The binder covers a patch of the target centered on the edge of a β-strand, with one helix on one side of it and, on the other, a second helix and a proline-rich loop. The target is an ATP-dependent DNA helicase from Neoheterodontei, possibly one domain of it, and helicases use ATP to unwind DNA. Everything here, the structures and the verdicts on binding alike, came out of a structure prediction model; no assay was run.

Target sequence: MDIEQQKAFDLCLEGHNVLVTGLAGTGKTLLLTIIARALKALGKHVQVTSTTGIASTAFSADLKATTIHRWSGQHDGRYEAKHTAEIIMTSPKQENTLAEIRKNDVLIIDEVSMLSRKMFDQLEQICSIVRGSKKYFGGMQIILSGDFYQLPPVPNKQYNDDG
Starting binder, 63 residues: MELDEDFLESLSEGYTEGESVFIVVFDYEPDDDDPDRERLSRVSTFRLTPDGPELIEEEEIPN

Folding the sequences together gives this model.
């Protein structure tokens, strides 16, 4: 892990919610893998997710990465978050989904920019309802990785006028 | 989705006391020695506050 990635790593291990953006190529996958393994070594339940099945296969098998849709029970997002959460909590076929959401300490979402805002908001609401907590994501630590090209609203770019 | 003011506001609403939301931005520029490659040139760390992102640390990376 490069020394320059250390700041993101340290913030994640300190328990903060972290968004990582701009990291090129496979460096992003490696960083998330190192973070996930370090948090697991501290005894935390960590779930790595991505937007597609292909993207989830970039992570080593020991991380048991899966898609957001499969992990959360959202599928195609056709139902409201409350209804989806109710199905998770009441259906015998959703027993594993329920247990996974309730036990999880850290949720890592790779390629979050590819997720629609609606699906992201539904995921947050499902976690909150299923865990019985009004805290953001039901109290899970969230670690997001995505390609966002303009950050933040504060003028940091060379070509923006101070205007 | 986009990293706009609405999304940033949603992230900040989840803020818990004693824990903050951070944004770490990796910036690349063309490699001086190989124009077909990019190199990491800067890492910026923002803390998300109720008034928006606040730059707390920035490291320039020399080639």
């Amino acid at each position: 892990m490069d020394i320059e990635q250390q700041k993101a790593f340290d913030l994640c291990l300190e328990g903060h919610n972290v968004l990582v953006t701009g990291l090129a190529g496979t460096g992003k996958t490696l960083l998330l893998t190192i973070i996930a393994r370090a948090l697991k070594a501290l005894g935390k339940h960590v779930q790595v997710t991505s937007t597609t099945g292909i993207a989830s296969t970039a992570f080593s098998a020991d991380l048991k990465a899966t898609t957001i849709h499969r992990w959360s029970g959202q599928h195609d997002g056709r139902y409201e978050a409350k209804h989806t959460a109710e199905i998770i909590m009441t259906s015998p076929k959703q027993e594993n989904t329920l247990a996974e959401i309730r036990k999880n300490d850290v949720l890592i979402i790779d390629e979050v920019s590819m997720l629609s805002r609606k699906m992201f908001d539904q995921l947050e609401q499902i976690c909150s309802i299923v865990r019985g907590s009004k805290k953001y994501f039901g109290g899970m630590q969230i670690i997001l990785s995505g390609d966002f090209y303009q950050l933040p609203p504060v003028p940091n770019k060379q070509y923006n006028d101070d205007g | 989705m986009e990293l706009d003011e609405d999304f940033l506001e949603s992230l900040s609403e989840g803020y818990t006391e004693g824990e903050s939301v951070f944004i770490v931005v990796f910036d690349y520029e063309p490699d001086d020695d190989d124009p077909d490659r990019e190199r990491l040139s800067r890492v910026s760390t923002f803390r998300l506050t109720p008034d928006g992102p606040e730059l707390i640390e920035e490291e320039e990376i020399p080639n």

In the starting model, the binder's first strand (residues 21 to 28) pairs with target strand residues Leu19 and Thr21 through backbone hydrogen bonds. Phe22, Val24 and Phe26 of that strand point toward the target's first helix. The binder's N-terminus and helix 1 lie against target residues Val112 to Phe120, Tyr136 and Pro153. Each mutant below was built on the running best, which at first is this starting design.

The first mutant was Gly14Val/Thr45Gln. Binder Gly14, in helix 1, made only slight contact with target Tyr136, while Thr45, in strand 2, packed against target Lys7. The pair is predicted to impair binding severely, so the running best stayed put. The model didn't settle on a placement for this mutant, so there are no contacts to explain the result.

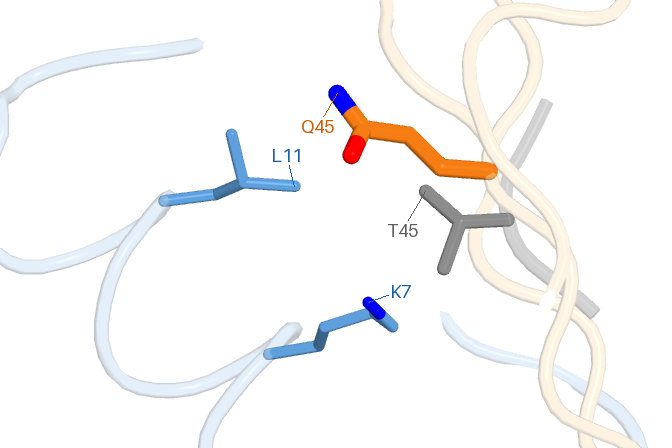
Close-up of Thr45Gln near target residues Lys7 and Leu11, with the old side chain in gray, the new one in orange and the target's residues in blue. These views use one predicted model apiece and draw its polar contacts as dashes; the text counts only contacts that most of the models share.

Gly14Val came up again in the next mutant, now with Val21Asn. Val21 opens strand 1 and packed against target Asn17. The predicted effect is negative, and the running best was kept. Val14 did pack against Tyr136, and Asn21 exchanged its packing on Asn17 for a hydrogen bond. Neither change looks harmful by itself, so the contacts don't explain the loss.

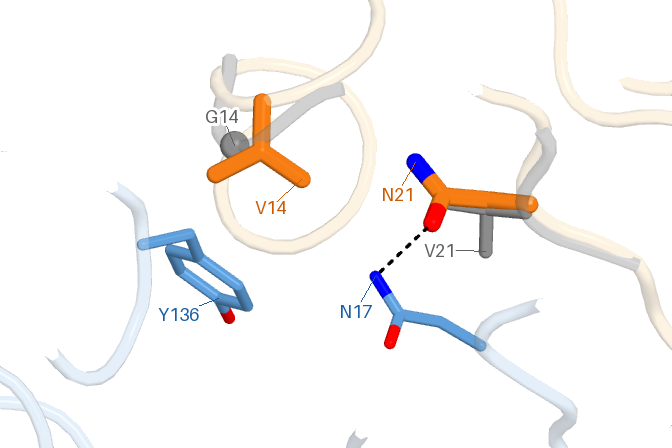
Close-up of Val21Asn and Gly14Val, with target residues Asn17 and Tyr136.

Then came Ser20Asp/Phe22Ile. Ser20, in the loop before strand 1, shared a backbone-to-backbone hydrogen bond with target Asn17. Phe22 packed on target Leu11 and His16 and had backbone hydrogen bonds with Asn17 and Leu19. This mutant underperforms the running best in silico and was dropped. Asp20 gained a hydrogen bond to His16, and Ile22 kept its backbone bonds but no longer reached Leu11. The smaller side chain probably filled less of that greasy spot, though the two replacements weren't separated.

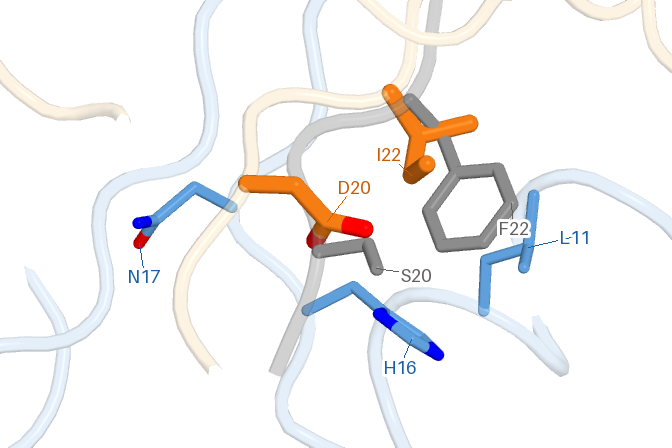
Close-up of Phe22Ile and Ser20Asp, with target residues Leu11, His16 and Asn17.

Glu5Val/Leu11Ala changed two helix 1 positions. Glu5 only grazed target Pro153, whereas Leu11 packed on target Phe120 and Tyr136. The mutant is computed to be strongly unfavorable, and the running best stood. Val5 had no steady contact, and Ala11 kept only a backbone hydrogen bond to Tyr136. Met1 also lost Val112, and Leu3 lost Leu19. Alanine is likely too small to fill leucine's place between the two aromatic rings.

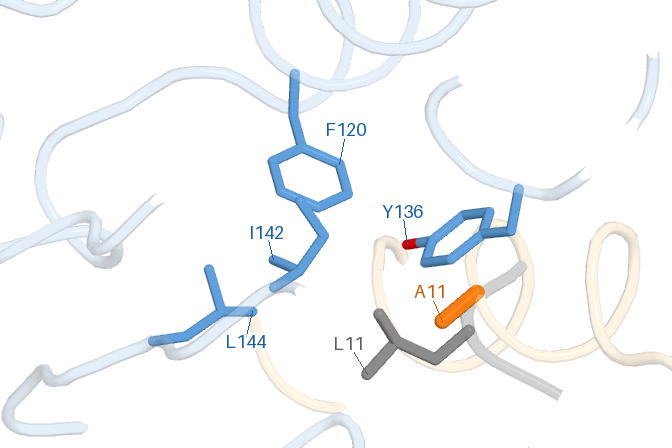
Close-up of Leu11Ala, with target residues Phe120, Tyr136, Ile142 and Leu144.

The next mutant was Glu19Gln/Val24Phe. Glu19, in the loop before strand 1, lightly touched target Gly15. Val24, in mid-strand, packed on target Ala8 and had backbone hydrogen bonds with Leu19 and Thr21. This one outperforms the running best in silico and replaced it. Phe24 kept the backbone bonds and spread over Lys7, Ala8, Leu11 and Val18, while the Gln19 side chain bonded to the backbone of Gly15. The larger hydrophobic surface of Phe24 is a plausible main cause, but Gln19 may have contributed.

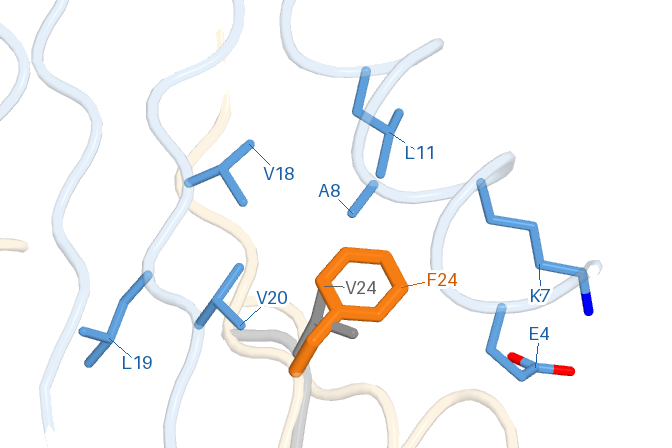
Close-up of Val24Phe, with target residues Glu4, Lys7, Ala8, Leu11, Val18, Leu19 and Val20.

On that new background, Leu8Pro/Phe22Met was tried. Leu8, in helix 1, packed on target Pro153, and Phe22 still sat on Leu11 and His16. Binding is predicted to be much weaker, and the mutant was not carried forward. The model gave no dependable pose. Proline tends to disrupt helices, which may be part of the trouble, but methionine at 22 can't be cleared either.

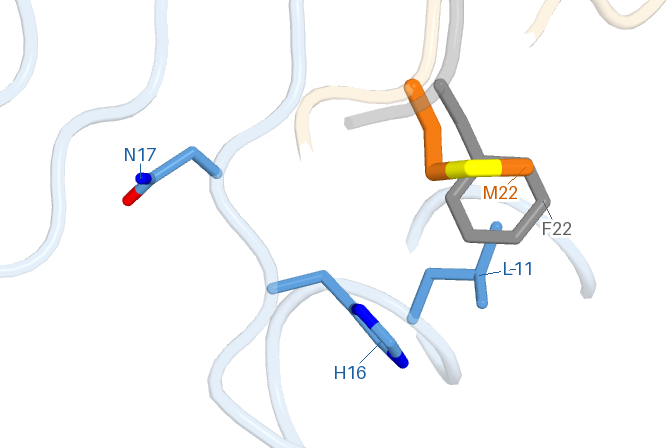
Close-up of Phe22Met, with target residues Leu11, His16 and Asn17.

Leu11Phe/Phe22Val returned to two familiar positions. Leu11 now packed on target Tyr136 alone, and Phe22's contacts were unchanged. The predicted effect is strongly negative, leaving the running best in place. Again no reliable placement emerged. Valine is much smaller than phenylalanine and would probably leave the spot by Leu11 and His16 underfilled; whether Phe11 also did damage is unknown.

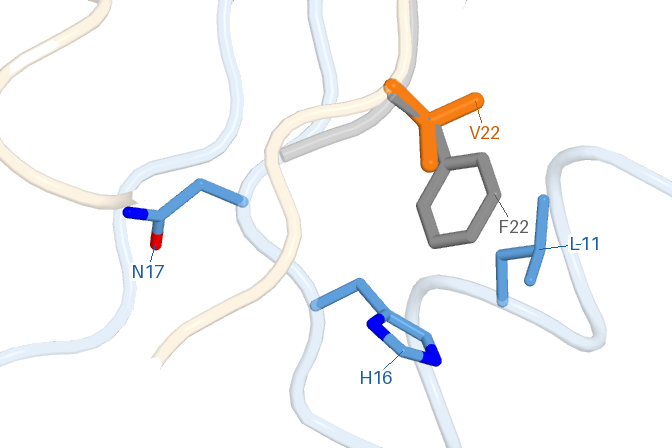
Close-up of Phe22Val, with target residues Leu11, His16 and Asn17.

Leu40Lys/Glu59Met turned to strands 2 and 3. Leu40 made slight contact with target Asp2. Glu59 packed on target Glu4 despite the like charges. In silico the mutant falls behind the running best, and it was set aside. Lys40 found no steady partner, Met59 still packed on Glu4, and Glu5 lost Pro153. Removing a like charge might have been expected to help, so these contacts leave the result unexplained.

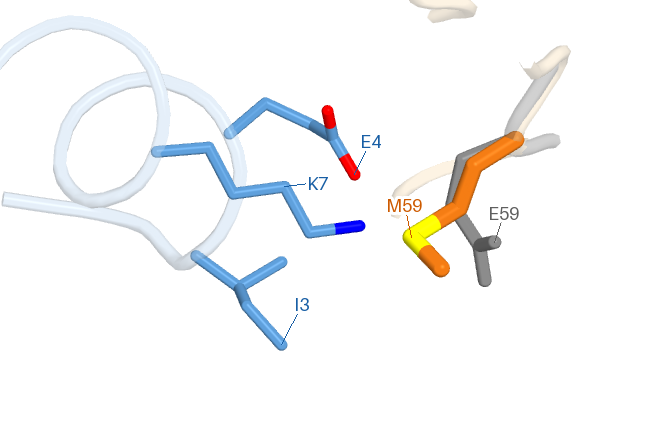
Close-up of Glu59Met, with target residues Ile3, Glu4 and Lys7.

Next, Leu3Ile/Phe26Thr. Leu3, near the N-terminus, packed on target Phe148 and Pro152. Phe26, in strand 1, covered Glu4, Gln5, Val20, Gly22 and Leu23 and had a backbone hydrogen bond with Thr21. The mutant is predicted to impair binding badly, and the running best held. Ile3 packed on Leu19 and Phe148, but Thr26 retained only the backbone bond. The loss of a large aromatic side chain is the likeliest reason.

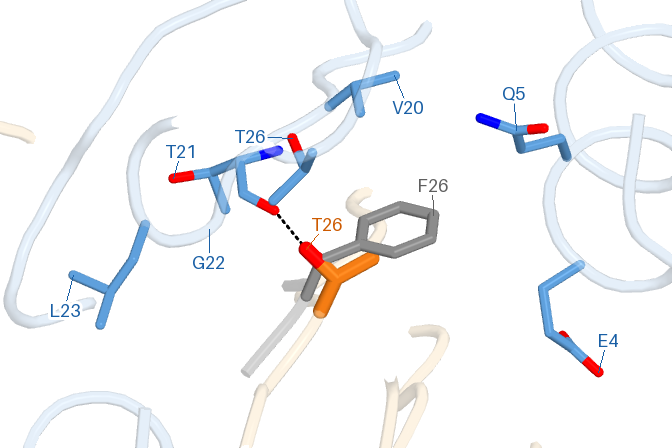
Close-up of Phe26Thr, with target residues Glu4, Gln5, Val20, Thr21, Gly22 and Leu23.

Phe7Tyr/Ser10Phe altered helix 1. Phe7 packed on target Arg117 and Phe120, and Ser10 hydrogen-bonded to target Tyr136. The pair is computed to be highly unfavorable and went no further. With no trustworthy pose, the cause stays open; Phe10 is much bulkier than serine and can't make its hydrogen bond, while Tyr7 adds a polar group in a greasy place.

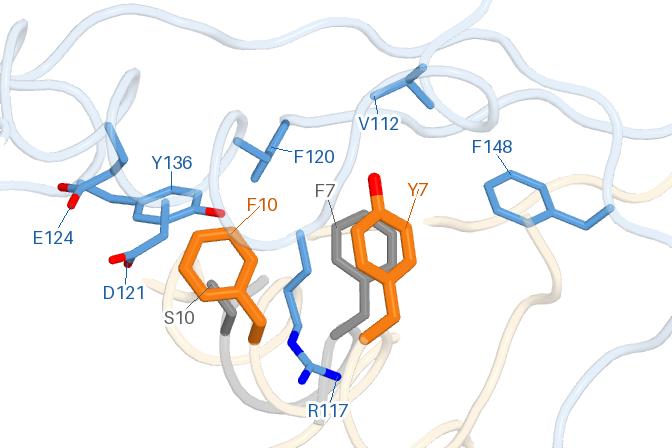
Close-up of Phe7Tyr and Ser10Phe, with target residues Val112, Arg117, Phe120, Asp121, Glu124, Tyr136 and Phe148.

Ser20Pro/Glu57Asp followed. Ser20 had backbone hydrogen bonds to target His16 and Asn17. Glu57, in strand 3, formed a salt bridge with target Lys7, with the like-charged Glu4 close by. This mutant is predicted to improve binding and became the running best. Pro20 kept the bond to His16 but not the one with Asn17, and Asp57 kept the salt bridge. Next door, Gln19 gained a hydrogen bond to the backbone of Glu14 and packed on His16. Proline's rigidity may have steadied that loop, though Asp57 could share the credit.

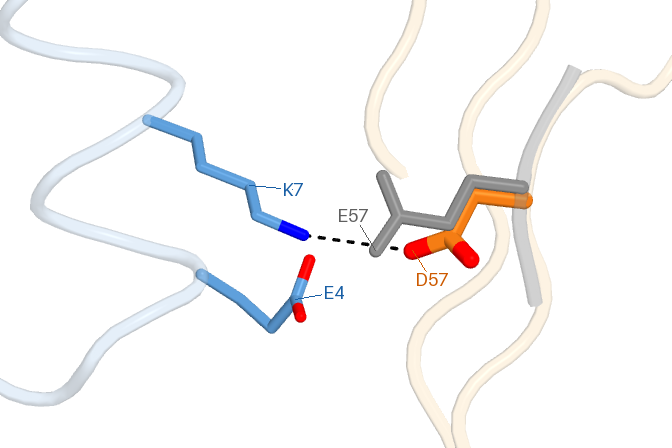
Close-up of Glu57Asp, with target residues Glu4 and Lys7.

Glu2His/Ile61Phe changed both ends of the chain. Glu2 brushed target Phe148 and Gln150, and Ile61 had no steady contact. The mutant is far behind the running best in predicted binding and was discarded. His2 packed on Tyr149 and Phe61 on Glu4, yet Met1 lost a backbone hydrogen bond with Leu115 and its packing on Ser116, and Leu8 lost Pro153. The new contacts apparently didn't make up for those losses.

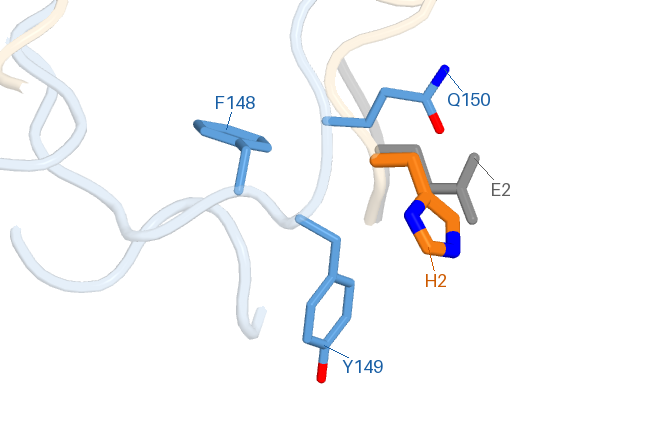
Close-up of Glu2His, with target residues Phe148, Tyr149 and Gln150.

Glu2His was then paired with Leu40Val. Glu2 still brushed Phe148 and Gln150, and Leu40 only grazed Asp2. Once more, the predicted effect is strongly negative, and nothing was carried over. His2 just grazed Phe148 and Val40 touched nothing steadily. Ser10 switched its hydrogen bond from Tyr136 to Asp121, and Gln19 lost Glu14 and His16. Leu11 and Glu59 gained contacts, so the picture is mixed and the size of the drop isn't explained.

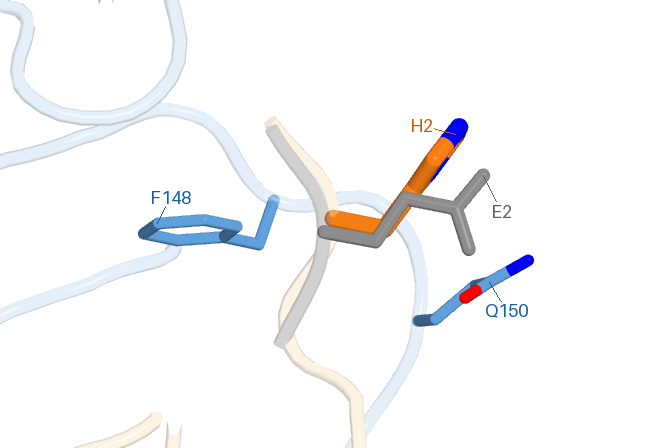
Close-up of Glu2His, with target residues Phe148 and Gln150.

In Phe7Met/Ile61Phe, Phe7 started out packed on Arg117, Phe120 and Phe148, and Ile61 on nothing steady. It underperforms the running best in silico and was rejected. Met7 kept the two phenylalanines but lost Arg117, while Phe61 reached Glu4. The whole pose shifted: Met1 lost Val112 and its backbone bonds with Ser113 and Leu115, while Glu9 gained a salt bridge with Arg117. Losing the flat aromatic ring at position 7 may have loosened this end.

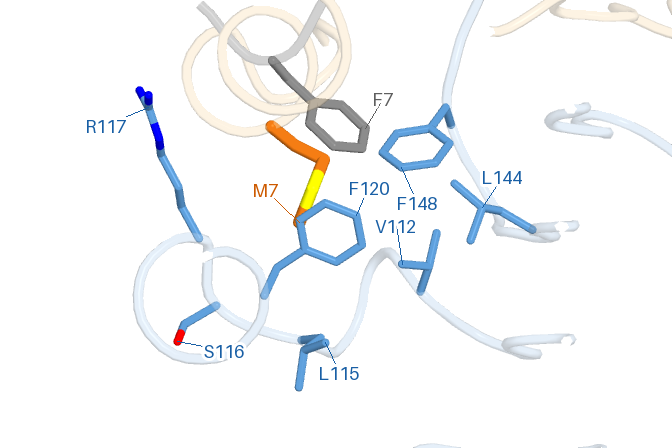
Close-up of Phe7Met, with target residues Val112, Leu115, Ser116, Arg117, Phe120 and Phe148.

Met1Leu/Leu40Val put Met1 itself to the test. Met1 packed on Val112, Ser116, Arg117 and Phe120 and had backbone hydrogen bonds with Ser113 and Leu115; Leu40 still only grazed Asp2. Binding is predicted to suffer greatly, so the running best remained. Leu1 kept the backbone bonds but lost Ser116 and Phe120, and Phe7 lost Phe148. Leucine is close to methionine in greasiness, so its different shape is only a tentative explanation.

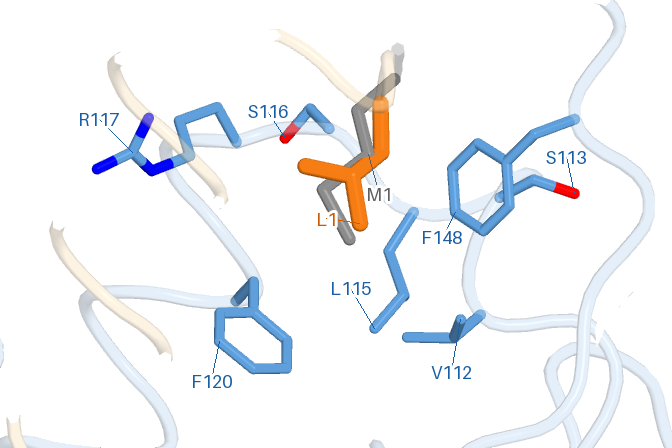
Close-up of Met1Leu, with target residues Val112, Ser113, Leu115, Ser116, Arg117, Phe120 and Phe148.

Phe7Met was also combined with Asn63Asp. Phe7 held the same three target residues as before, and Asn63, at the C-terminus, had no steady contact. The mutant is computed to be unfavorable and did not displace the running best. Asp63 touched nothing steadily either, which points toward Met7. The pose shifted again, with Met1 losing the same Val112 packing and backbone bonds as in the earlier Phe7Met mutant.

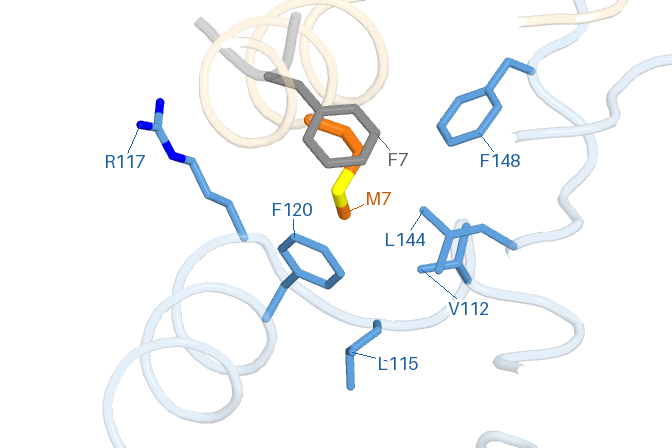
Close-up of Phe7Met, with target residues Val112, Leu115, Arg117, Phe120 and Phe148.

The best design overall is therefore the Ser20Pro/Glu57Asp mutant, which also carries Glu19Gln and Val24Phe. It is predicted to bind better than the start, with a confidently modelled interface.

Final binder: MELDEDFLESLSEGYTEGQPVFIFVFDYEPDDDDPDRERLSRVSTFRLTPDGPELIDEEEIPN

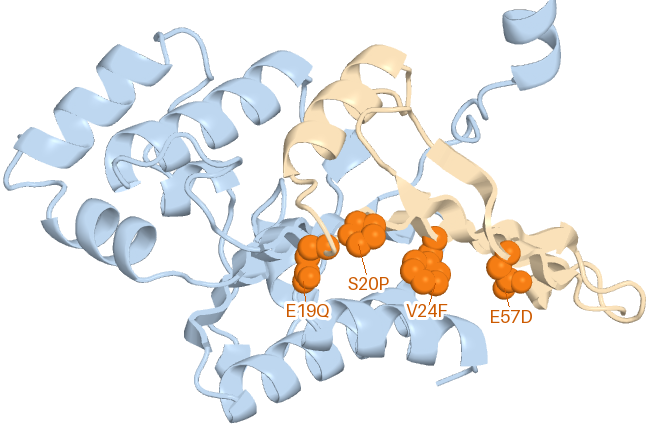
The whole final complex, with the target in pale blue, the binder in pale orange and the side chains that differ from the start as orange spheres.

What does this target want from a binder? The predictions favor a strand that pairs with Leu19 and Thr21 and carries large aromatic side chains at 22, 24 and 26, facing the target's first helix and the strand beside it. Isoleucine, methionine and valine at 22 all did worse, as did threonine at 26, though always alongside a second replacement. Phenylalanine at 24 came with a gain, shared with Gln19.

At the other end, the predictions favor keeping Met1 and Phe7 around Val112, Arg117 and Phe120, and a mid-sized hydrophobic residue at 11, since both alanine and phenylalanine there accompanied large losses. In the loop before strand 1, glutamine at 19 and proline at 20 look favorable, and an acid at 57 suits Lys7. The things to avoid are shrinking the strand's aromatics, putting proline at position 8 in helix 1, and counting on new contacts at positions 2 or 61 to pay for disturbing Met1. Position 40 is a puzzle: it barely touches the target, yet lysine and valine there appeared only in mutants that lost ground. Because every mutant combined two replacements, these are leanings to be tested one change at a time.